Tuning a minibinder against a SnoaL-like protein

The starting design was an 88-residue minibinder that laid four strands and their loops against a SnoaL-like domain-containing protein from unclassified Candidatus Saccharibacteria. Every structure and every verdict on binding here came from computation, not from experiment.

Target sequence: MSSNGKFDIKNLKRAWESGDVSQLMANYAEGFKQTEMDASTPPSNPRLRTRQQFADVVESGLARGAKMTLSNLVPGQKQAAYGFSCLMPSGVKMVGNTILELKNGKIIKDTTVQVLDK

Starting binder: MEESEKYEIVSADAYGPLDNGLLYLTVIARRKADGDSVFMDAETDKDGKVRKVYHVIYKSDNKRRDLNKELGGKTLAEVLDSLDELLA

Structure prediction before any mutation:
């Protein structure tokens, strides 16, 4: 994390875009949970991931050549947010927004809503 | 509905729908014989049948194997168990 313990969303953006899974996951607390929703996983039945499940999916995506770009960064210390696009080598793109809950300078919760674009 | 004979499915996340009405499937599986991980991009229908496999990557060599092959309604377990034949 940062040297003063504060959450830095620009560091998160750099980590996502560099593809360094270990450096990225350093931003995420041990009890981290993700809630991910799209048309196939609506709020009544969302995709839920533990920290390890999230790390596995991120590692897989980067290995498959997925390219993440973060934009519209909204900084904060209790919450933060960003928009993203993720381009797969298949040509499929995911576009969405994520709201982060923070505690002690680390991400404890990710709520993501996304759509697919071909 | 059967478990794969050769692989443990770690993650099978479907996203979408795509404009053709199918779902985009991302798969992490672990080969039981040696513990190698396979990463796959595919398309499924709403019943979970795999209709297309885009590519497969084994973690051990990080080499993308493009398949781009349409399939006639196989389960994910069936696809995984036949990967050697599909990639031949």
């Amino acid at each position: 994390m940062s040297s003063n313990g504060k959450f830095d969303i620009k560091n998160l953006k750099r980590a996502w875009e560099s593809g360094d899974v270990s450096q990225l996951m350093a931003n995420y607390a041990e009890g981290f949970k993700q809630t991910e929703m799209d048309a196939s996983t609506p709020p009544s039945n969302p995709r839920l991931r533990t920290r390890q499940q999230f790390a596995d999916v991120v590692e897989s995506g980067l290995a498959r050549g997925a390219k993440m770009t973060l934009s519209n960064l909204v900084p904060g210390q209790k919450q933060a947010a960003y928009g993203f696009s993720c381009l797969m080598p298949s040509g499929v793109k995911m576009v969405g927004n994520t709201i982060l809950e923070l505690k002690n300078g680390k991400i404890i919760k990710d709520t993501t809503v996304q759509v697919l674009d071909k | 509905m059967e478990e794969s004979e050769k692989y443990e499915i770690v993650s099978a996340d479907a996203y979408g729908p795509l404009d053709n009405g199918l779902l985009y499937l991302t798969v992490i599986a672990r080969r039981k014989a040696d513990g190698d991980s396979v990463f796959m991009d595919a398309e499924t229908d709403k019943d979970g049948k795999v209709r297309k496999v885009y590519h497969v990557i084994y973690k051990s060599d990080n080499k993308r194997r493009d398949l781009n092959k349409e399939l006639g309604g196989k389960t994910l377990a069936e696809v995984l168990d036949s990967l050697d034949e599909l990639l031949a």

The binder's first strand ran beside target S40 and R47. Binder L18 and Y24 covered a largely nonpolar patch around target V92, while the second, third and fourth strands leaned on the target helix bearing S60, A63 and R64. Each candidate carried binder mutations and was compared with the parent sequence, meaning the best design up to that point.

The first candidate was T26→E, on the second strand, where threonine rested against target R64. It was predicted to be beneficial. Glutamate kept that contact and added a salt bridge, which probably explained the gain, although contacts also shifted elsewhere. E26 entered the parent sequence.

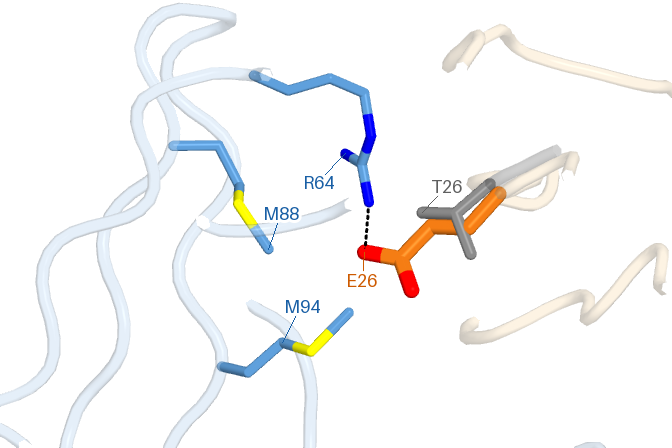
T26→E near target R64, M88 and M94, with the old side chain gray, the new one orange and target residues blue. Throughout, dashed lines are the polar contacts of just the one model drawn; the text goes by what most predictions agree on, which may be fewer bonds.

The next candidate combined P17→R and L18→A in a loop with I28→V on the second strand. P17 grazed target A39, L18 lay on target V92 and L116, and I28 met target D56, V57 and S60. Predicted affinity was far lower. Arginine made only glancing contacts, alanine left the nonpolar patch, and valine reached only target V57. Lost packing was a plausible cause, but no single mutation could be blamed.

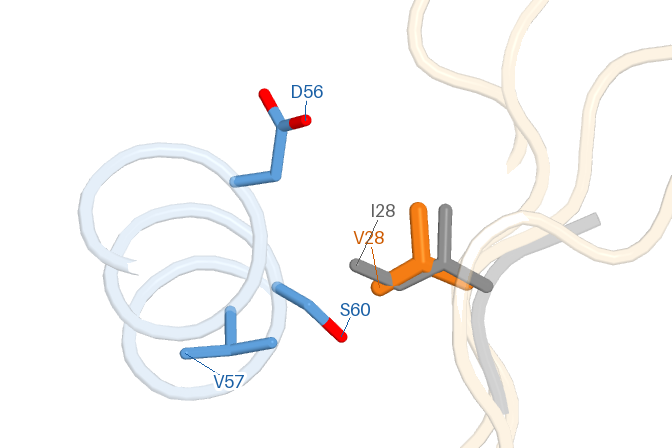
I28→V with target D56, V57 and S60.

Y15→K replaced a first-strand tyrosine that hydrogen-bonded to target E36 and R49 and touched target R47, M94 and L116. This candidate ranked better. Lysine formed a salt bridge with E36 and still lay along R47 and L116, while binder G16 gained backbone hydrogen bonds to target A39 and S40. These gains apparently outweighed the positive charge placed near R47 and R49. K15 was carried forward.

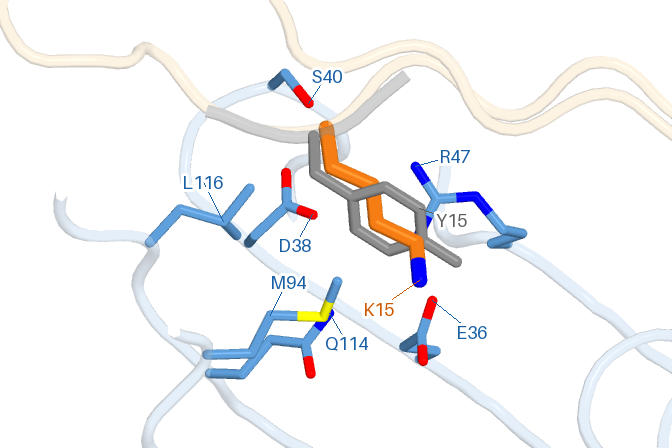
Y15→K among target E36, R47, M94 and L116.

On the fourth strand, H55→Q changed a histidine lying against target P89 and S90. The mutation was predicted to be neutral. Glutamine kept P89 and hydrogen-bonded to the backbone of target R64, while binder Y24 lost some packing. The gains and losses may have cancelled, and histidine stayed.

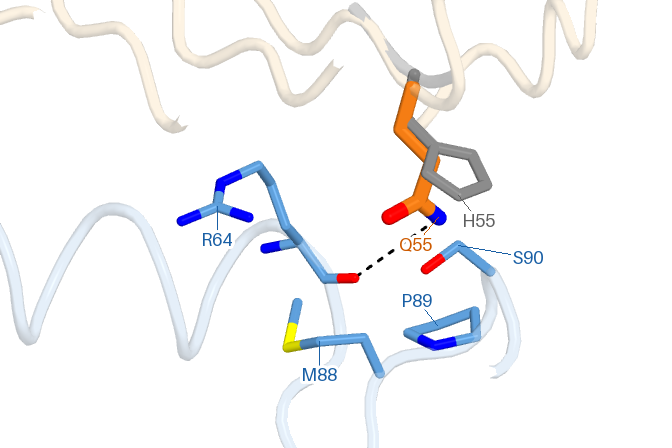
H55→Q beside target R64, P89 and S90.

D41→E lengthened a third-strand side chain that formed a salt bridge with target R64. The candidate ranked far worse. Glutamate left the arginine, touching target M88 and hydrogen-bonding to target S90 instead. The charge was unchanged, so the position of the carboxylate seemed to matter.

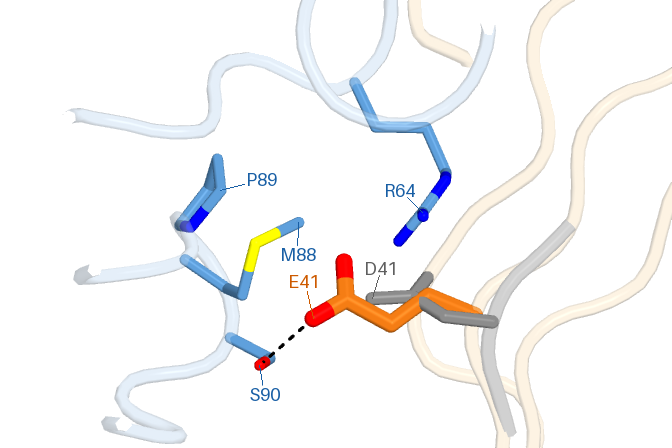
D41→E with target R64, M88 and S90.

K59→Y altered a loop lysine paired with target E59. It was predicted to be strongly deleterious. Tyrosine scarcely reached the glutamate, and binder F39 lost its contact there too. An uncharged ring was presumably a poor substitute for a long, positive side chain.

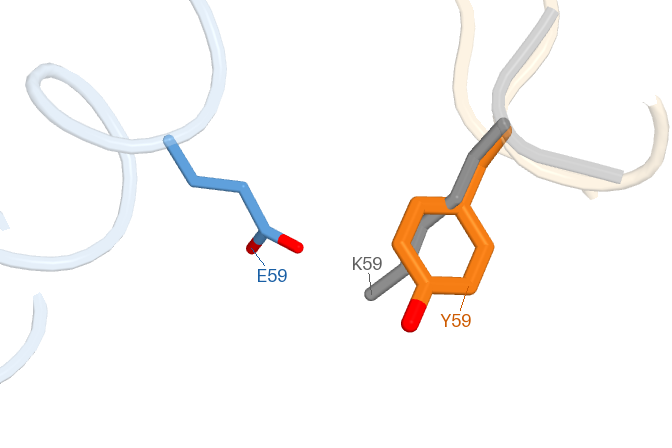
K59→Y opposite target E59.

D41→N put an amide in place of the carboxylate facing target R64. Predicted affinity fell sharply. Asparagine still touched the arginine but could form no salt bridge. Together with D41→E, this suggested that the site needed both the charge and the short reach of aspartate.

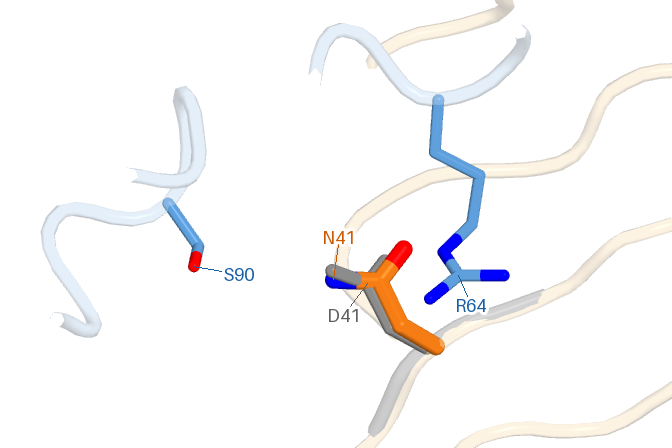
D41→N near target R64 and S90.

S37→T changed a third-strand serine with no lasting target contact. The candidate ranked about the same and was not adopted. Threonine made no steady contact either, as might be expected away from the interface. The salt bridge between binder D13 and target R47 disappeared without evident cost.

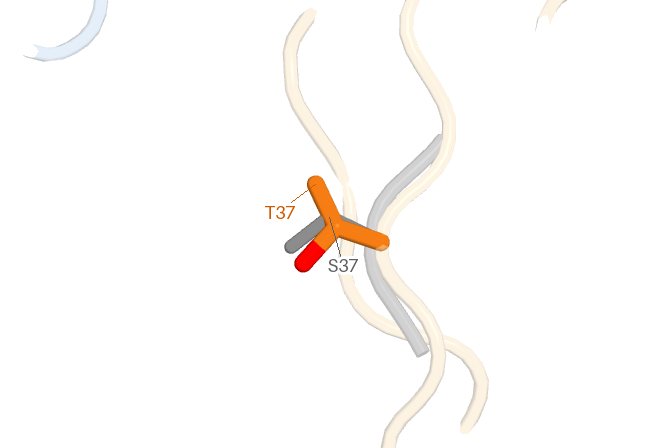
S37→T, with no target residue close enough to be drawn.

K59→H offered another replacement for the lysine that bridged to target E59. Predicted affinity was lower, though the drop was smaller than with tyrosine. Histidine, usually uncharged at neutral pH, made a hydrogen bond to the glutamate, which probably recovered only part of the ion pair's contribution.

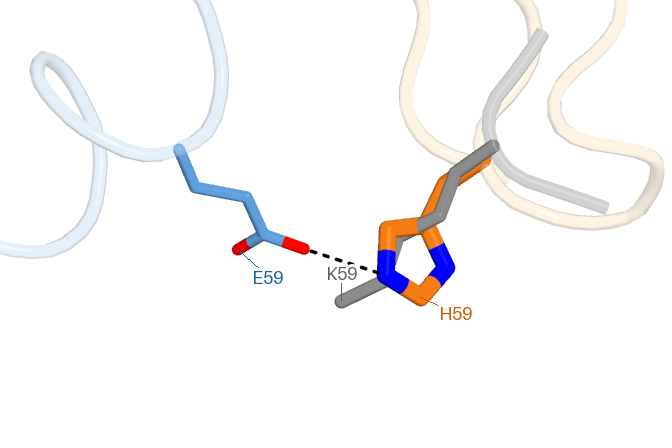
K59→H opposite target E59.

D19→E, F39→K and D41→N were then made together. D19 brushed target K118 from a loop, F39 lay along target E59, S60, A63 and R64 from the third strand, and D41 paired with R64. The candidate ranked far worse, and no reliable binding pose emerged. D41→N had already been costly alone, so the effects of the other two mutations remained unknown.

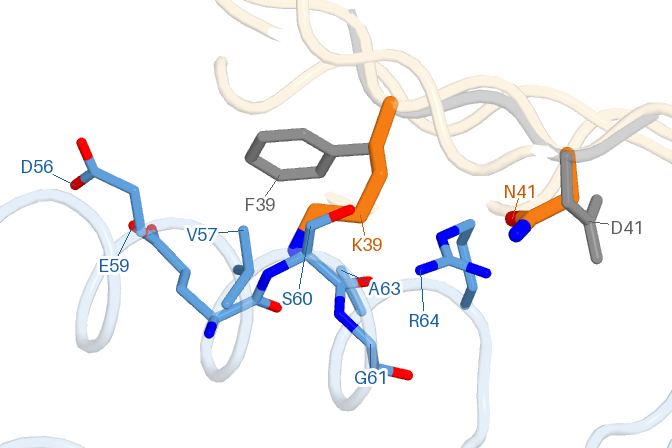
F39→K and D41→N laid onto the earlier design's pose, near target E59, S60, A63 and R64.

Another candidate joined Y24→F on the second strand to Y54→N and I57→V on the fourth. Y24 hydrogen-bonded to target R64 and touched target M88, V92, M94 and L116. Y54 contacted target S90 and hydrogen-bonded to target K118, and I57 sat against target A63 and R64. The combination was predicted to be beneficial. Phenylalanine retained V92 and L116, asparagine retained S90, and valine kept both helix contacts. Nearby, binder H55 gained a hydrogen bond to the backbone of S90, and binder L18 reached K118. The smaller side chains may have let their neighbours settle closer, but none could be credited alone. All three joined the parent sequence.

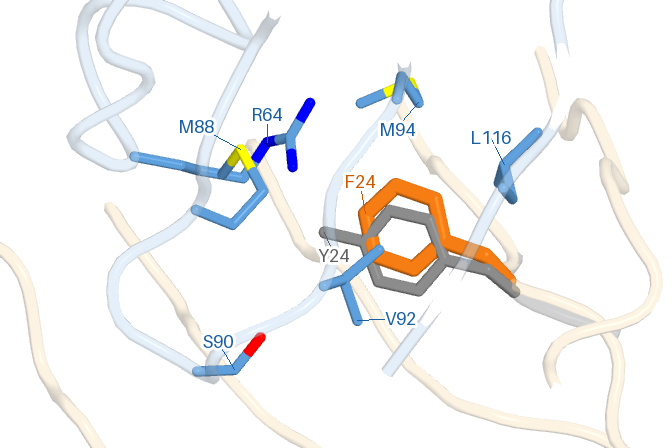
Y24→F among target R64, M88, V92, M94 and L116.

F24→W, D41→Y and N54→S changed the residues facing target V92 and L116, target R64, and target S90, respectively. Predicted affinity was much lower, and the complex could not be modelled with confidence. Losing the aspartate was a likely contributor, given its earlier substitutions. Crowding by the larger rings was possible but unproven.

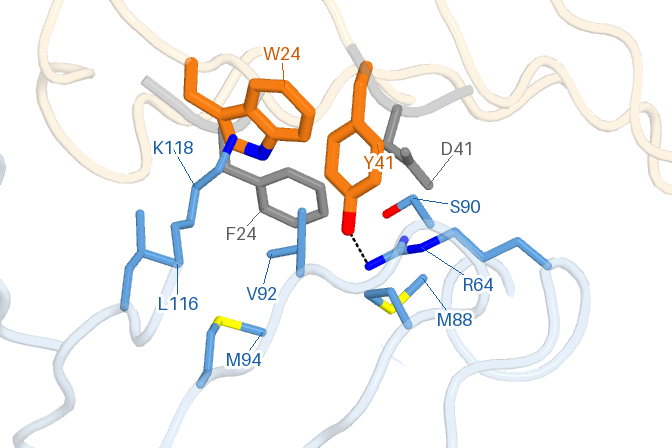
F24→W and D41→Y near target R64, V92 and L116.

F24→V by itself shortened the side chain lying on target V92 and L116. It was predicted to be highly deleterious. Valine reached only V92, and binder K15 came away from target R47 and L116. Nonpolar character alone seemed insufficient without the reach of a ring such as phenylalanine's.

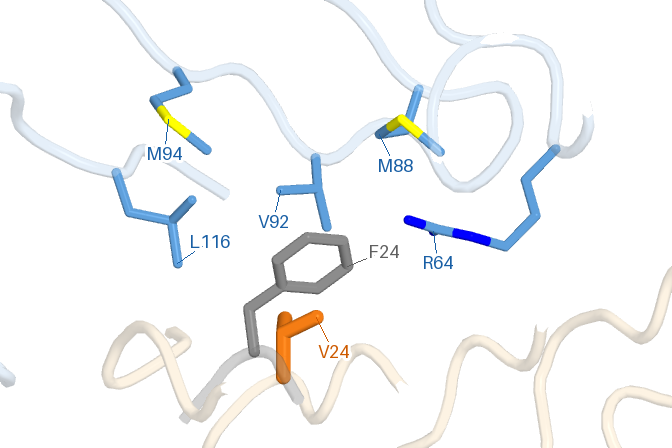
F24→V beside target V92, M94 and L116.

N54→H exchanged the asparagine resting on target S90 for a small polar ring. Predicted affinity was essentially unchanged. Histidine made the same contact, suggesting some tolerance here, although binder L18 lost touch with target V92. Asparagine was retained.

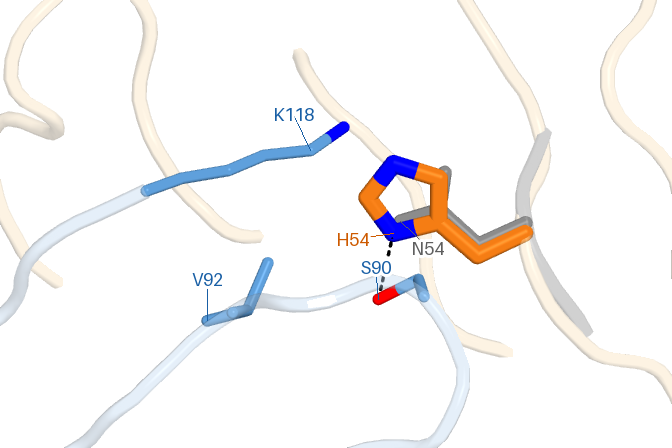
N54→H near target S90, V92 and K118.

D13→P, V57→A and K59→S formed the next candidate. On the first strand, D13 made salt bridges with target R47 and R49. Binder V57 touched target A63 and R64, and binder K59 paired with target E59. The candidate ranked much worse. Proline merely rested on R47, alanine reached only A63, and serine hardly met E59. The lost ion pairs probably mattered, as earlier changes to K59 had suggested, but the contributions could not be separated.

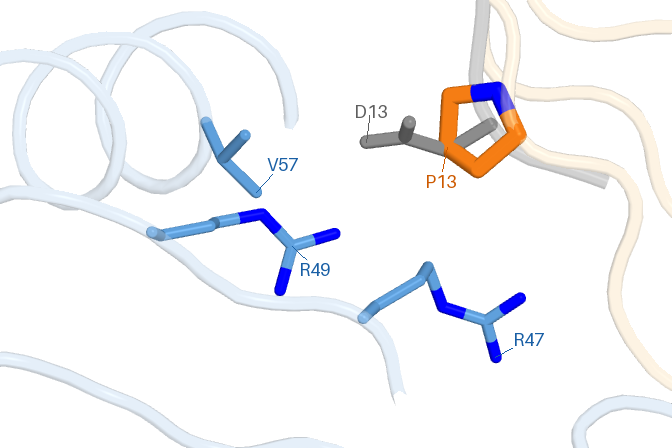
D13→P with target R47, R49 and V57.

E26→R, E43→L and H55→F were also tried together. E26 paired with target R64, and E43, on the third strand, paired with target K118. H55 touched target R64, P89 and S90 and hydrogen-bonded to the S90 backbone. The set was predicted to be severely deleterious and gave no dependable pose. Placing arginine opposite arginine while removing polar partners could have explained this, though none of these mutations was tested alone.

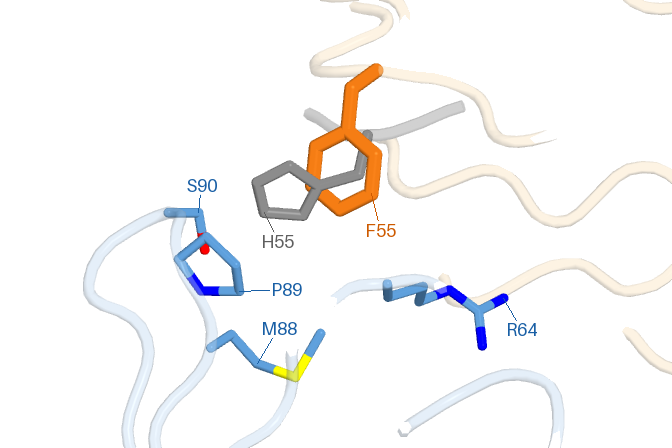
H55→F near target R64, P89 and S90.

The best design overall carried T26→E, Y15→K, Y24→F, Y54→N and I57→V. It ranked far better than the starting design, and its interface was predicted with confidence.

Final binder: MEESEKYEIVSADAKGPLDNGLLFLEVIARRKADGDSVFMDAETDKDGKVRKVNHVVYKSDNKRRDLNKELGGKTLAEVLDSLDELLA

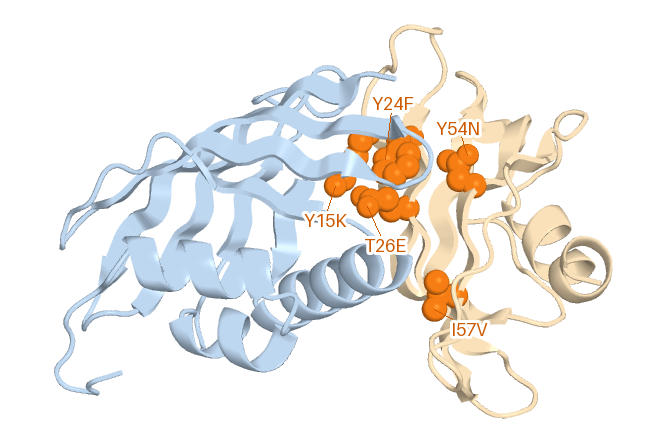
The whole final complex, with the target pale blue, the binder pale orange and side chains that differ from the start as orange spheres.

For this target, the predictions favored well-placed complementary charges around a nonpolar patch. Target R64 was best met by glutamate at binder position 26 and specifically aspartate at 41, while target E36 and E59 favored lysines at binder positions 15 and 59. Target V92 and L116 were best covered by phenylalanine at binder position 24, alongside L18.

The best design also kept binder D13 against target R47 and R49, binder E43 against target K118, binder I28, F39 and V57 on the helix, and backbone hydrogen bonds from binder A14 and G16 to target S40, although these were not tested individually. Binder positions 37, 54 and 55 each tolerated a polar substitution. The predictions argued against lengthening or neutralizing D41, removing the charge of K59, or shrinking F24 to valine.